# Changing an antibody Fv against a thioredoxin domain-containing protein

A lone cysteine sat in the loops of the site, with acidic residues and a hydrophobic stretch nearby. It belonged to the target, a thioredoxin domain-containing protein from Acidobacteriota. All structures and binding changes here were predicted by computation, not measured.

Target: MRFLATTVILLGLAIHAFAGENLKLNPRLDYTSDSEDGPLITGDKMEAGAVAGKPAYIILYQEGCYNSKRQARRTVSLYEKYKGQVQFVVIDLDRYLSPAQQGLRKKYFHGIIPHVVVVDKSGAALYDADGEVDESIISGLLDKALQ

Starting antibody Fv: VH: QVQLVQSGAEVKKPGSSVKVSCKASGGNTKYLRIGWVRQAPGQGLEWVGSVKLSTGVTNYARKFQGRVTITADKSSNIAYMELTSLRFEDTAVYYCARVKLVSKGGGASRISYAMDVWGQGTTVTVSS VL: QSALTQPPSASGSPGQSVTISCTGTYNGNIKLGGVSWYQQHAGKVPKLMIFEDSERASGVPDRFSGSKSGNTASLTVSGLQAEDEADYYCSSYVYDIDTIVFGGGTKLTVL

A model of the two together, with the target as the first chain:
């Protein structure tokens, strides 16, 4: 019986993990206040986790958080600069999380929003901290990770 | 201007189930989180669980895990709480409430909730 | 067991100040997040009084104040009035178990 060898071959050909794509701010929200609630970042493949082989930017946030709104604007700006080179993982804690995203929540999230992580090609954390972070700090880490 | 209106009182037998509804209206209801809080006669407030209306995502208090199901109908802005295998100690007033994320500035926010709008309560009596 | 411990009762005379405490005791390791306080008159629905430890909800008189030091939150009612007689509950979010918890409540009596 050769089911084990066939299964491995089929899996090896079929699967590419995808990061979030076409990331945009939600046009219905006011990003200057905490008065409105809803998804802060929209796009495709929003269920993605990070995989080895490319650097990743990861944000964990909750809807209705002003600090998360400010970081979401920076996240979309960073996405436009690094799309295609860096994986963007957007974890909205008000959504159902994929198994990969649940793993990232367990590993990095300790109850403070927003939370930002940057990992290199091997998956090692270059940045892992609570709170808002300037684009220039993240850009510097991503530029280094892409060398 | 969000208002929460709950379904009417229920009398149930032990071992049966009850399903209480909470309809949200007024204001911005699309992204509401509805929480369920119960209060047995002469007792304190007790958290049951919550649902985000837009996504159906739930959280349950550990005590109720396995007996409670909280659901949302996002087209009508109704949350439901169903409690199964009813016992005498489940006799209580069941409230729904808007659960609002409240946070302060300073670059980071510890998750903090406030229940600022409450339904009128639904009395559930479990008796044989 | 309640994750937040409150004294079961408190009392004061009109015009005095009364402080109600709320201490995190769930599993012995709870750090309080932002604490909210609720007032409930007999037969009425709960009313939000304080959120984020010290922020008064809309329409709440400034004689209600909240604070937190270490793992204990406090609600202080100054200039006590007869209508302040009610049950008071604290509440907080515990991220480890992703849930909201309530204190056991404090019955405030105005003498």
């Amino acid at each position: 019986m050769r089911f084990l060898a066939t299964t491995v071959i089929l899996l090896g050909l079929a699967i590419h993990a995808f990061a979030g794509e076409n990331l945009k701010l939600n046009p219905r929200l006011d990003y200057t206040s905490d008065s409105e609630d809803g998804p802060l970042i929209t796009g495709d493949k929003m269920e993605a986790g990070a995989v080895a082989g490319k650097p990743a930017y990861i944000i964990l946030y909750q809807e209705g958080c002003y600090n998360s709104k400010r970081q979401a604007r920076r996240t979309v700006s960073l996405y436009e600069k690094y799309k295609g080179q860096v994986q963007f993982v957007v974890i909205d804690l008000d959504r159902y999380l994929s198994p990969a995203q649940q793993g990232l929540r367990k590993k990095y999230f300790h109850g403070i929003i927003p939370h930002v992580v940057v990992v290199d090609k091997s998956g090692a954390a270059l940045y892992d901290a609570d709170g808002e972070v300037d684009e220039s700090i993240i850009s510097g880490l991503l530029d280094k990770a892409l060398q | 201007q969000v208002q929460l209106v709950q379904s009417g009182a229920e009398v149930k037998k032990p071992g049966s189930s009850v399903k209480v509804s909470c309809k949200a209206s007024g204001g911005n209801t699309k992204y509401l989180r509805i929480g369920w809080v119960r209060q047995a006669p002469g007792q304190g407030l007790e958290w049951v669980g919550s649902v985000k209306l837009s996504t159906g995502v739930t959280n349950y208090a550990r005590k109720f895990q396995g007996r409670v199901t909280i659901t949302a109908d996002k087209s009508s802005n109704i949350a439901y709480m169903e409690l199964t295998s009813l016992r005498f100690e489940d006799t209580a007033v069941y409230y729904c409430a808007r659960v609002k994320l409240v946070s302060k500035g300073g670059g980071a926010s510890r998750i903090s909730y406030a229940m600022d709008v409450w339904g009128q309560g639904t009395t559930v009596t479990v008796s044989s | 067991q309640s994750a937040l411990t409150q004294p079961p009762s408190a009392s004061g005379s009109p015009g005095q100040s009364v402080t109600i405490s709320c201490t995190g005791t769930y599993n012995g390791n709870i750090k309080l997040g932002g604490v909210s306080w609720y007032q409930q008159h007999a037969g009425k629905v709960p009313k939000l009084m304080i959120f984020e430890d010290s922020e008064r909800a809309s329409g709440v008189p400034d004689r209600f104040s909240g604070s937190k030091s270490g793992n204990t939150a406090s609600l202080t009612v100054s200039g006590l009035q007869a209508e302040d007689e009610a049950d008071y509950y604290c509440s907080s979010y515990v991220y480890d178990i992703d849930t909201i918890v309530f204190g056991g409540g404090t019955k405030l009596t105005v003498l």

Antibody residues are marked HC (heavy chain) or LC (light chain) and numbered sequentially along each chain; unmarked residues are the target's. At the start, HC Arg33 and HC Lys52 formed salt bridges with Asp94, while the CDR-H3 loop lay against Cys65 and hydrogen-bonded to the backbone of Gly111, Ile113 and Glu132. Each mutant was made from, and compared with, the best design so far, called the current lead.

1. LC D96Y with LC D98Y improved predicted affinity for the target. In CDR-L3, LC Asp98 had only grazed the helix residue Arg105, whereas the tyrosine rested against it. LC position 96 had no lasting contact before or after. An aromatic ring offers arginine a broad surface, which may explain the gain, though neither change was tested alone. Both were carried forward.

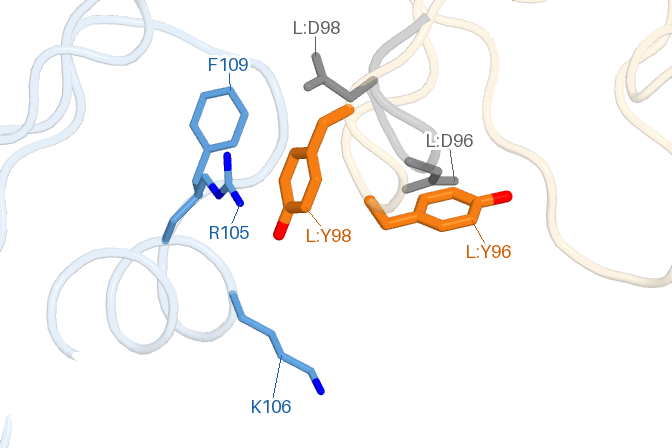
LC D98Y and LC D96Y with Arg105, Lys106 and Phe109, showing old side chains in gray, new ones in orange and target residues in blue. Here and below, any dashes link polar atoms that lie close in one sampled model; the text goes by what most predictions agree on, which may be fewer bonds.

2. For LC Y93V with LC Y98Q, predicted binding was far lower. LC position 93 lost a light touch on Phe109, and LC Gln98 did not keep the packing against Arg105. HC Gly106 also lost its backbone hydrogen bond to Asn67. Removing both CDR-L3 rings may have unsettled the wider interface, and the current lead stood.

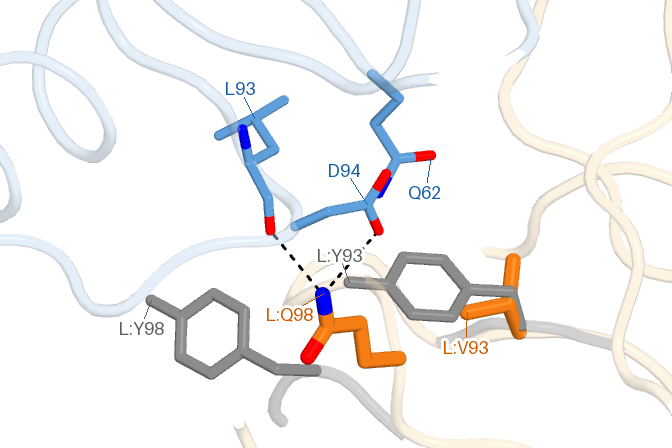
LC Y98Q and LC Y93V with Gln62, Leu93 and Asp94, the old binder overlaid on the new pose.

3. In a word, the prediction for HC Y31H with HC R33H was worse. In CDR-H1, HC Tyr31 had lain against Asp37 and Gly38, but histidine only brushed Asp37. HC His33 gave up the salt bridge to Asp94, plausibly because histidine is shorter than arginine and mostly uncharged. Either loss could have mattered, and neither change was kept.

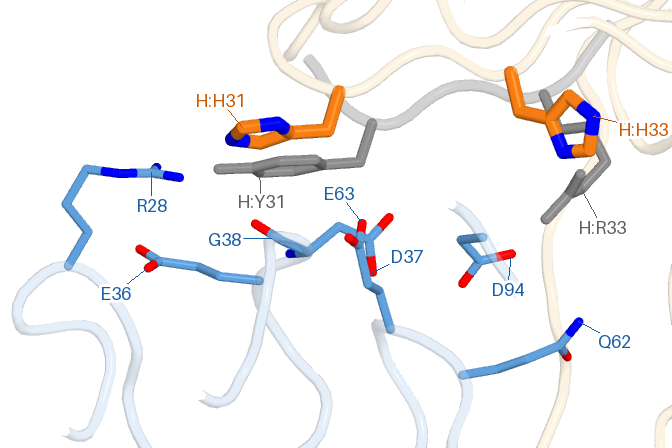
HC Y31H and HC R33H with Asp37, Gly38 and Asp94.

4. HC G107R and LC I30D, within the binding loops, favored binding in the model. In CDR-H3, arginine kept the glycine's backbone hydrogen bond to Glu132, packed against that residue and reached Asp134 for a salt bridge. This acidic patch apparently offset the nearby positive charge of Arg74. LC position 30, in CDR-L1, made no stable contact either way, so its share was unknown. Both changes joined the current lead.

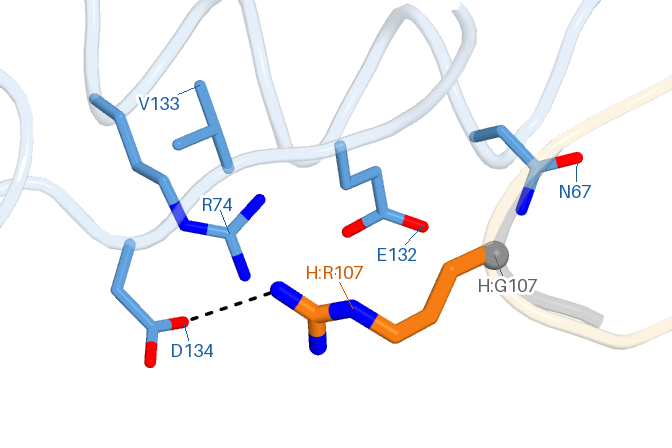
HC G107R with Arg74, Glu132 and Asp134.

5. HC A108S made predicted binding essentially no different. Like the alanine, serine at this CDR-H3 position only skimmed Asn67, Ile112, Ile113 and Gly131. Its hydroxyl gained no hydrogen bond to the target, which fitted the flat result. The current lead kept alanine.

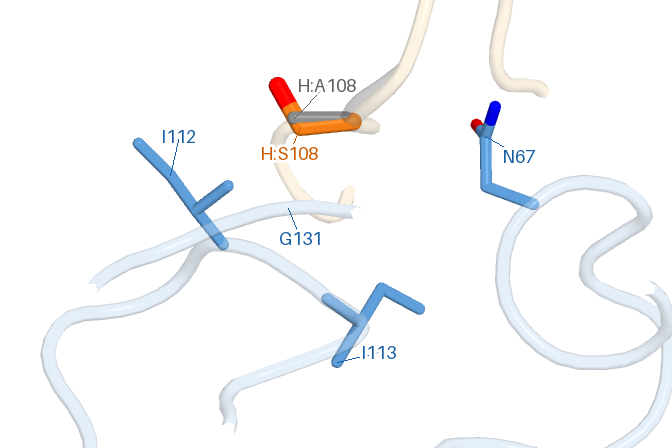
HC A108S with Asn67, Ile112, Ile113 and Gly131.

6. HC R33Y with HC V57I weakened predicted affinity. The uncharged tyrosine lost the salt bridge to Asp94. In CDR-H2, HC Val57 had touched Asp94, Arg95 and Tyr96, yet the larger isoleucine met only Arg95. Lost charge pairing, a poorer fit or both could have been responsible, and the mutant was dropped.

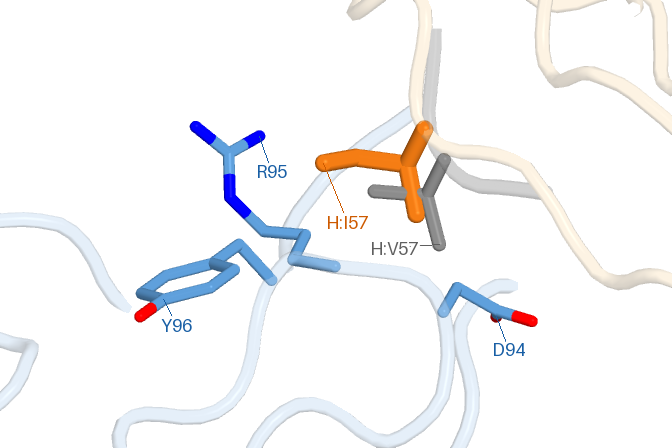
HC V57I with Asp94, Arg95 and Tyr96.

7. For HC T58F with HC L101Y, computed binding was lower. Phenylalanine in CDR-H2 lost the threonine's faint contact with Tyr96. In CDR-H3, HC Leu101 had sat against Gln62 and Cys65, while tyrosine retained only Gln62. The rigid rings seemed to add bulk without improving the fit, and the current lead was unchanged.

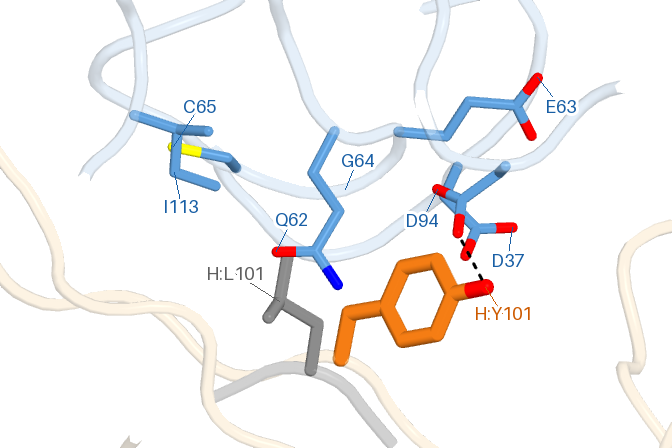
HC L101Y with Gln62, Cys65 and Asp94.

8. The one-word verdict on HC Y31H alone, as modelled, was neutral. Tyrosine had spread across Asp37, Gly38 and Pro39; histidine touched just Asp37 but hydrogen-bonded to its backbone, apparently a fair exchange. This pointed to HC R33H as the likelier cause of the decline in mutant 3, although the current lead had changed since then. Tyrosine stayed.

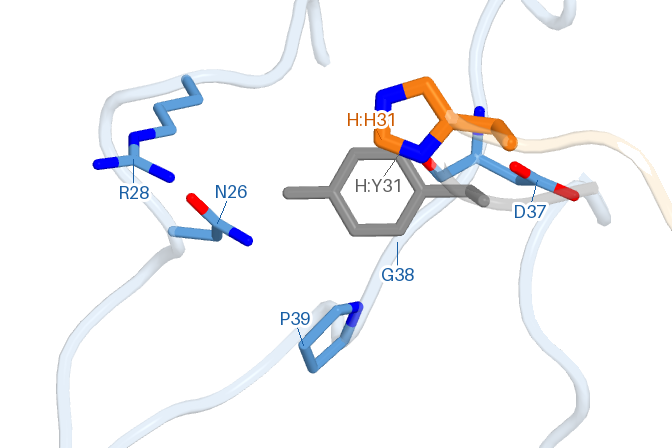
HC Y31H with Asp37, Gly38 and Pro39.

9. HC Y31D in CDR-H1 with LC Y95P in CDR-L3 disfavored predicted binding. The aspartate lay against Glu36 and Asp37, where like charges probably repelled. Proline kept the contacts of LC Tyr95 with His110 and Gly111 but lost Phe109. CDR-L1 gained a hold on His110, while HC Leu101 came away from Gln62 and Cys65. Neither change was retained.

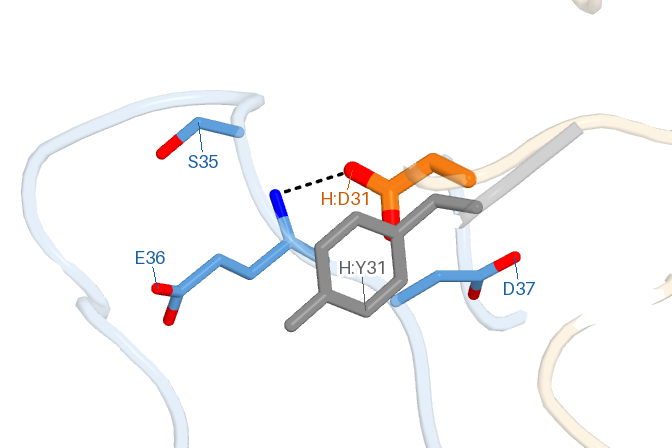
HC Y31D with Ser35, Glu36 and Asp37, the old binder overlaid on the new pose.

10. HC Y31R with HC Y113I made modelled binding weaker. Arginine left the tyrosine's patch for Asp34 and Ser35, hydrogen-bonding to the Asp34 backbone but forming no salt bridge in this acidic stretch. In CDR-H3, isoleucine had no hydroxyl to replace the hydrogen bond from HC Tyr113 to Gln62. The effects could not be separated, and both changes were discarded.

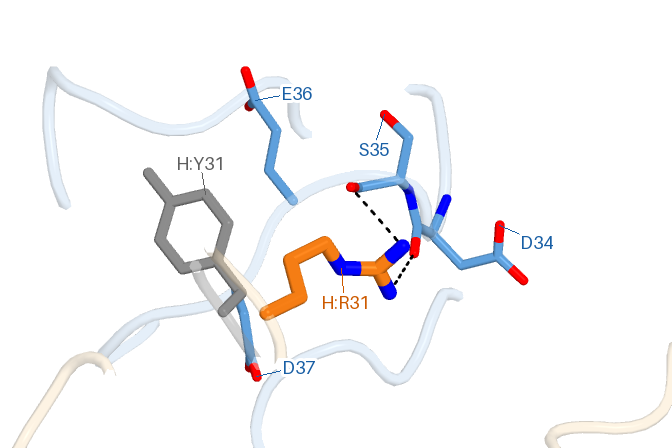
HC Y31R with Asp34, Ser35 and Asp37, the old binder overlaid on the new pose.

11. HC A108T with HC I111A greatly weakened predicted affinity. In CDR-H3, HC Ile111 had nestled among Gln62, Phe109 and Ile113; alanine preserved only the backbone hydrogen bond to Gly111. HC Thr108 replaced glancing contacts with firmer ones on Ile112, Asp130 and Gly131. Lost hydrophobic packing seemed the likelier cause, though crowding by threonine remained possible. The current lead stood.

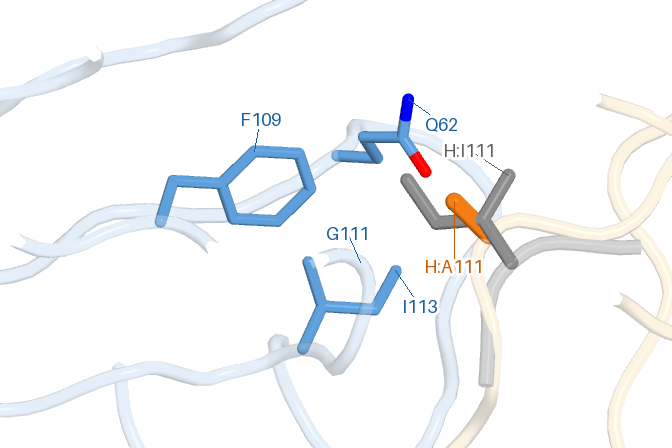
HC I111A with Gln62, Phe109, Gly111 and Ile113.

12. For HC L101R, predicted binding was higher. Leucine had simply rested on Gln62 and Cys65. Arginine still covered Cys65, and it also hydrogen-bonded to Gln62 and the Glu63 backbone and formed a salt bridge with Asp94, which HC Lys52 released. A long nonpolar stem with a charged tip apparently suited a cysteine surrounded by polar and acidic groups. This single change entered the current lead.

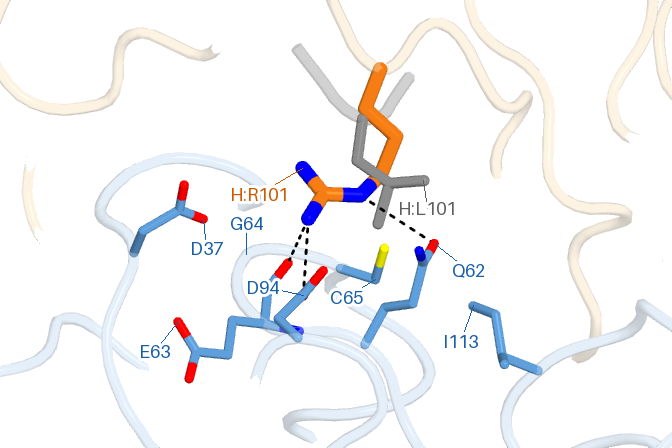
HC L101R with Gln62, Glu63, Cys65 and Asp94.

13. Put briefly, HC Y31K with HC I111Y was predicted to be far worse. Lysine shifted the CDR-H1 contact from Glu36 and Asp37 to Ser35 and Glu36. HC Tyr111 kept the isoleucine's partners, added Leu93 and hydrogen-bonded to Asp94, but HC Arg33 and HC Arg101 both lost their salt bridges to that aspartate. The larger ring may have displaced more valuable interactions than it supplied. Neither change was kept.

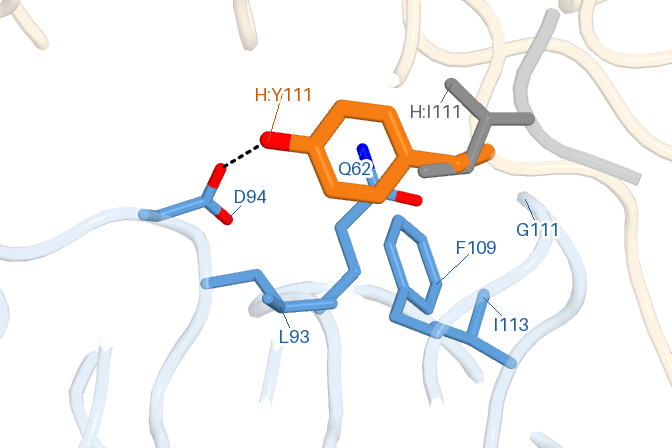
HC I111Y with Leu93, Asp94, Phe109 and Ile113.

14. HC G105S and HC A108S, both within CDR-H3, disfavored computed binding. HC position 105 stayed clear of the target and HC position 108 kept its light contacts, though HC Ser109 stopped packing against Ile113. The contacts explained little. Since HC A108S alone had been neutral earlier, the loop perhaps needed glycine's flexibility. The mutant was set aside.

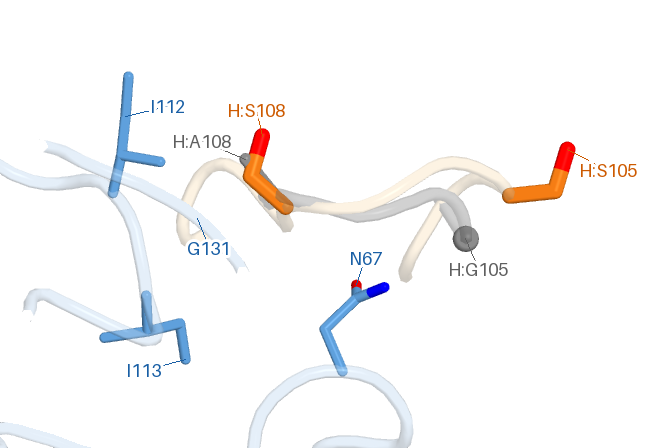
HC A108S and HC G105S with Asn67, Ile112, Ile113 and Gly131.

15. HC A108S with LC I97D made predicted binding weaker. Serine again grazed the same residues, and LC position 97, in CDR-L3, had no stable target contact in either form. However, HC Arg101 traded its bonds to Gln62, Glu63 and Asp94 for the Gly64 backbone, and HC Lys52 regained Asp94. An indirect effect of the new negative charge was plausible but unproven. The current lead remained.

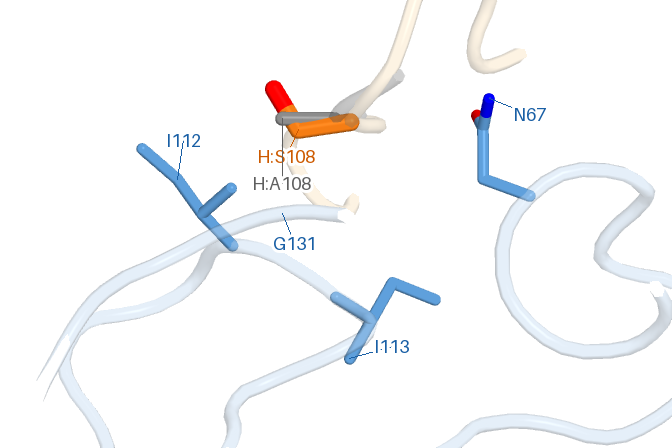
HC A108S with Asn67, Ile112, Ile113 and Gly131.

16. HC R101L with LC Y98D, both returns to starting residues, weakened predicted affinity. Leucine lay against Gln62 and Cys65 without the arginine's hydrogen bonds or its salt bridge to Asp94. LC Asp98 kept contact with Arg105 and now formed a salt bridge with it. Read alongside mutant 12, this suggested that losing the arginine was the main cost. Neither reversal was kept.

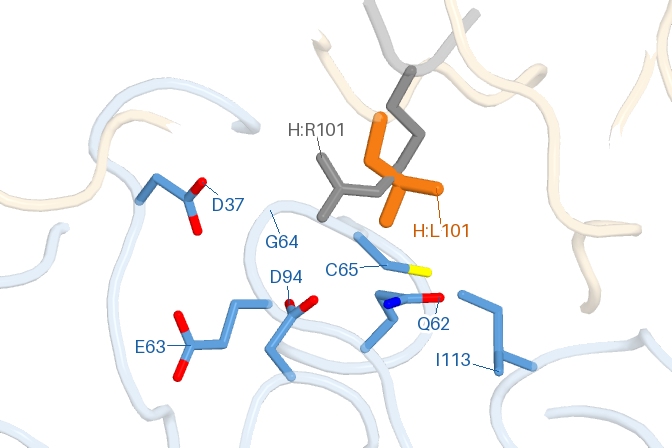
HC R101L with Gln62, Glu63, Cys65 and Asp94.

The best design overall was mutant 12, carrying HC L101R, HC G107R, LC I30D, LC D96Y and LC D98Y. It was predicted to bind far better than the start, with a confidently modelled interface.

Final design: VH: QVQLVQSGAEVKKPGSSVKVSCKASGGNTKYLRIGWVRQAPGQGLEWVGSVKLSTGVTNYARKFQGRVTITADKSSNIAYMELTSLRFEDTAVYYCARVKRVSKGGRASRISYAMDVWGQGTTVTVSS VL: QSALTQPPSASGSPGQSVTISCTGTYNGNDKLGGVSWYQQHAGKVPKLMIFEDSERASGVPDRFSGSKSGNTASLTVSGLQAEDEADYYCSSYVYYIYTIVFGGGTKLTVL

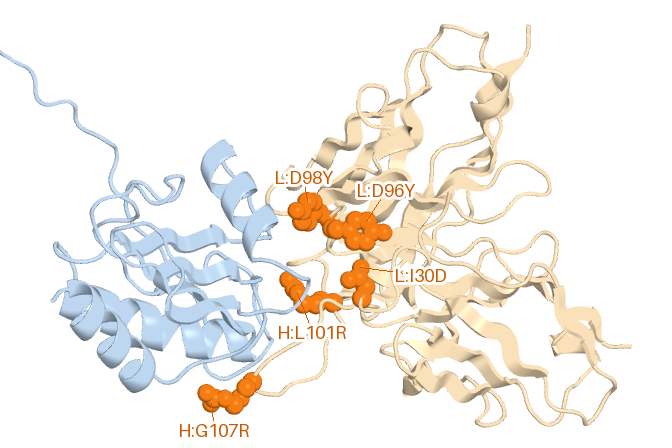
The whole final complex, with the target in pale blue, the binder in pale orange and side chains that differ from the start as orange spheres.

The predictions favored a binder that met this target's acidic loops with long, positive side chains. The clearest case was HC Arg101, which covered Cys65 and shared Asp94 with HC Arg33, while HC Lys52 paired with Asp37 and Glu63. Arginine at HC position 107, facing Glu132 and Asp134, and tyrosine at LC position 98, against Arg105, also appeared useful, although each arrived with another change.

The favored interface also had a medium-sized hydrophobic residue, HC Ile111, against Phe109 and Ile113, amid the backbone hydrogen bonds of CDR-H3. HC Tyr113 supplied a hydrogen bond to Gln62, and LC Tyr95 laid a ring along Phe109, His110 and Gly111. Histidine was tolerated at HC position 31 and serine at HC position 108 when each was tried alone, without predicted gain.

The warnings came from paired changes and were therefore less certain. The predictions argued against replacing HC Arg33 or HC Gly105, markedly shrinking or enlarging HC Ile111, placing a charge at HC position 31 or LC position 97, and removing the CDR-L3 tyrosines. They also disfavored gaining new contacts at the expense of the arginine salt bridges to Asp94.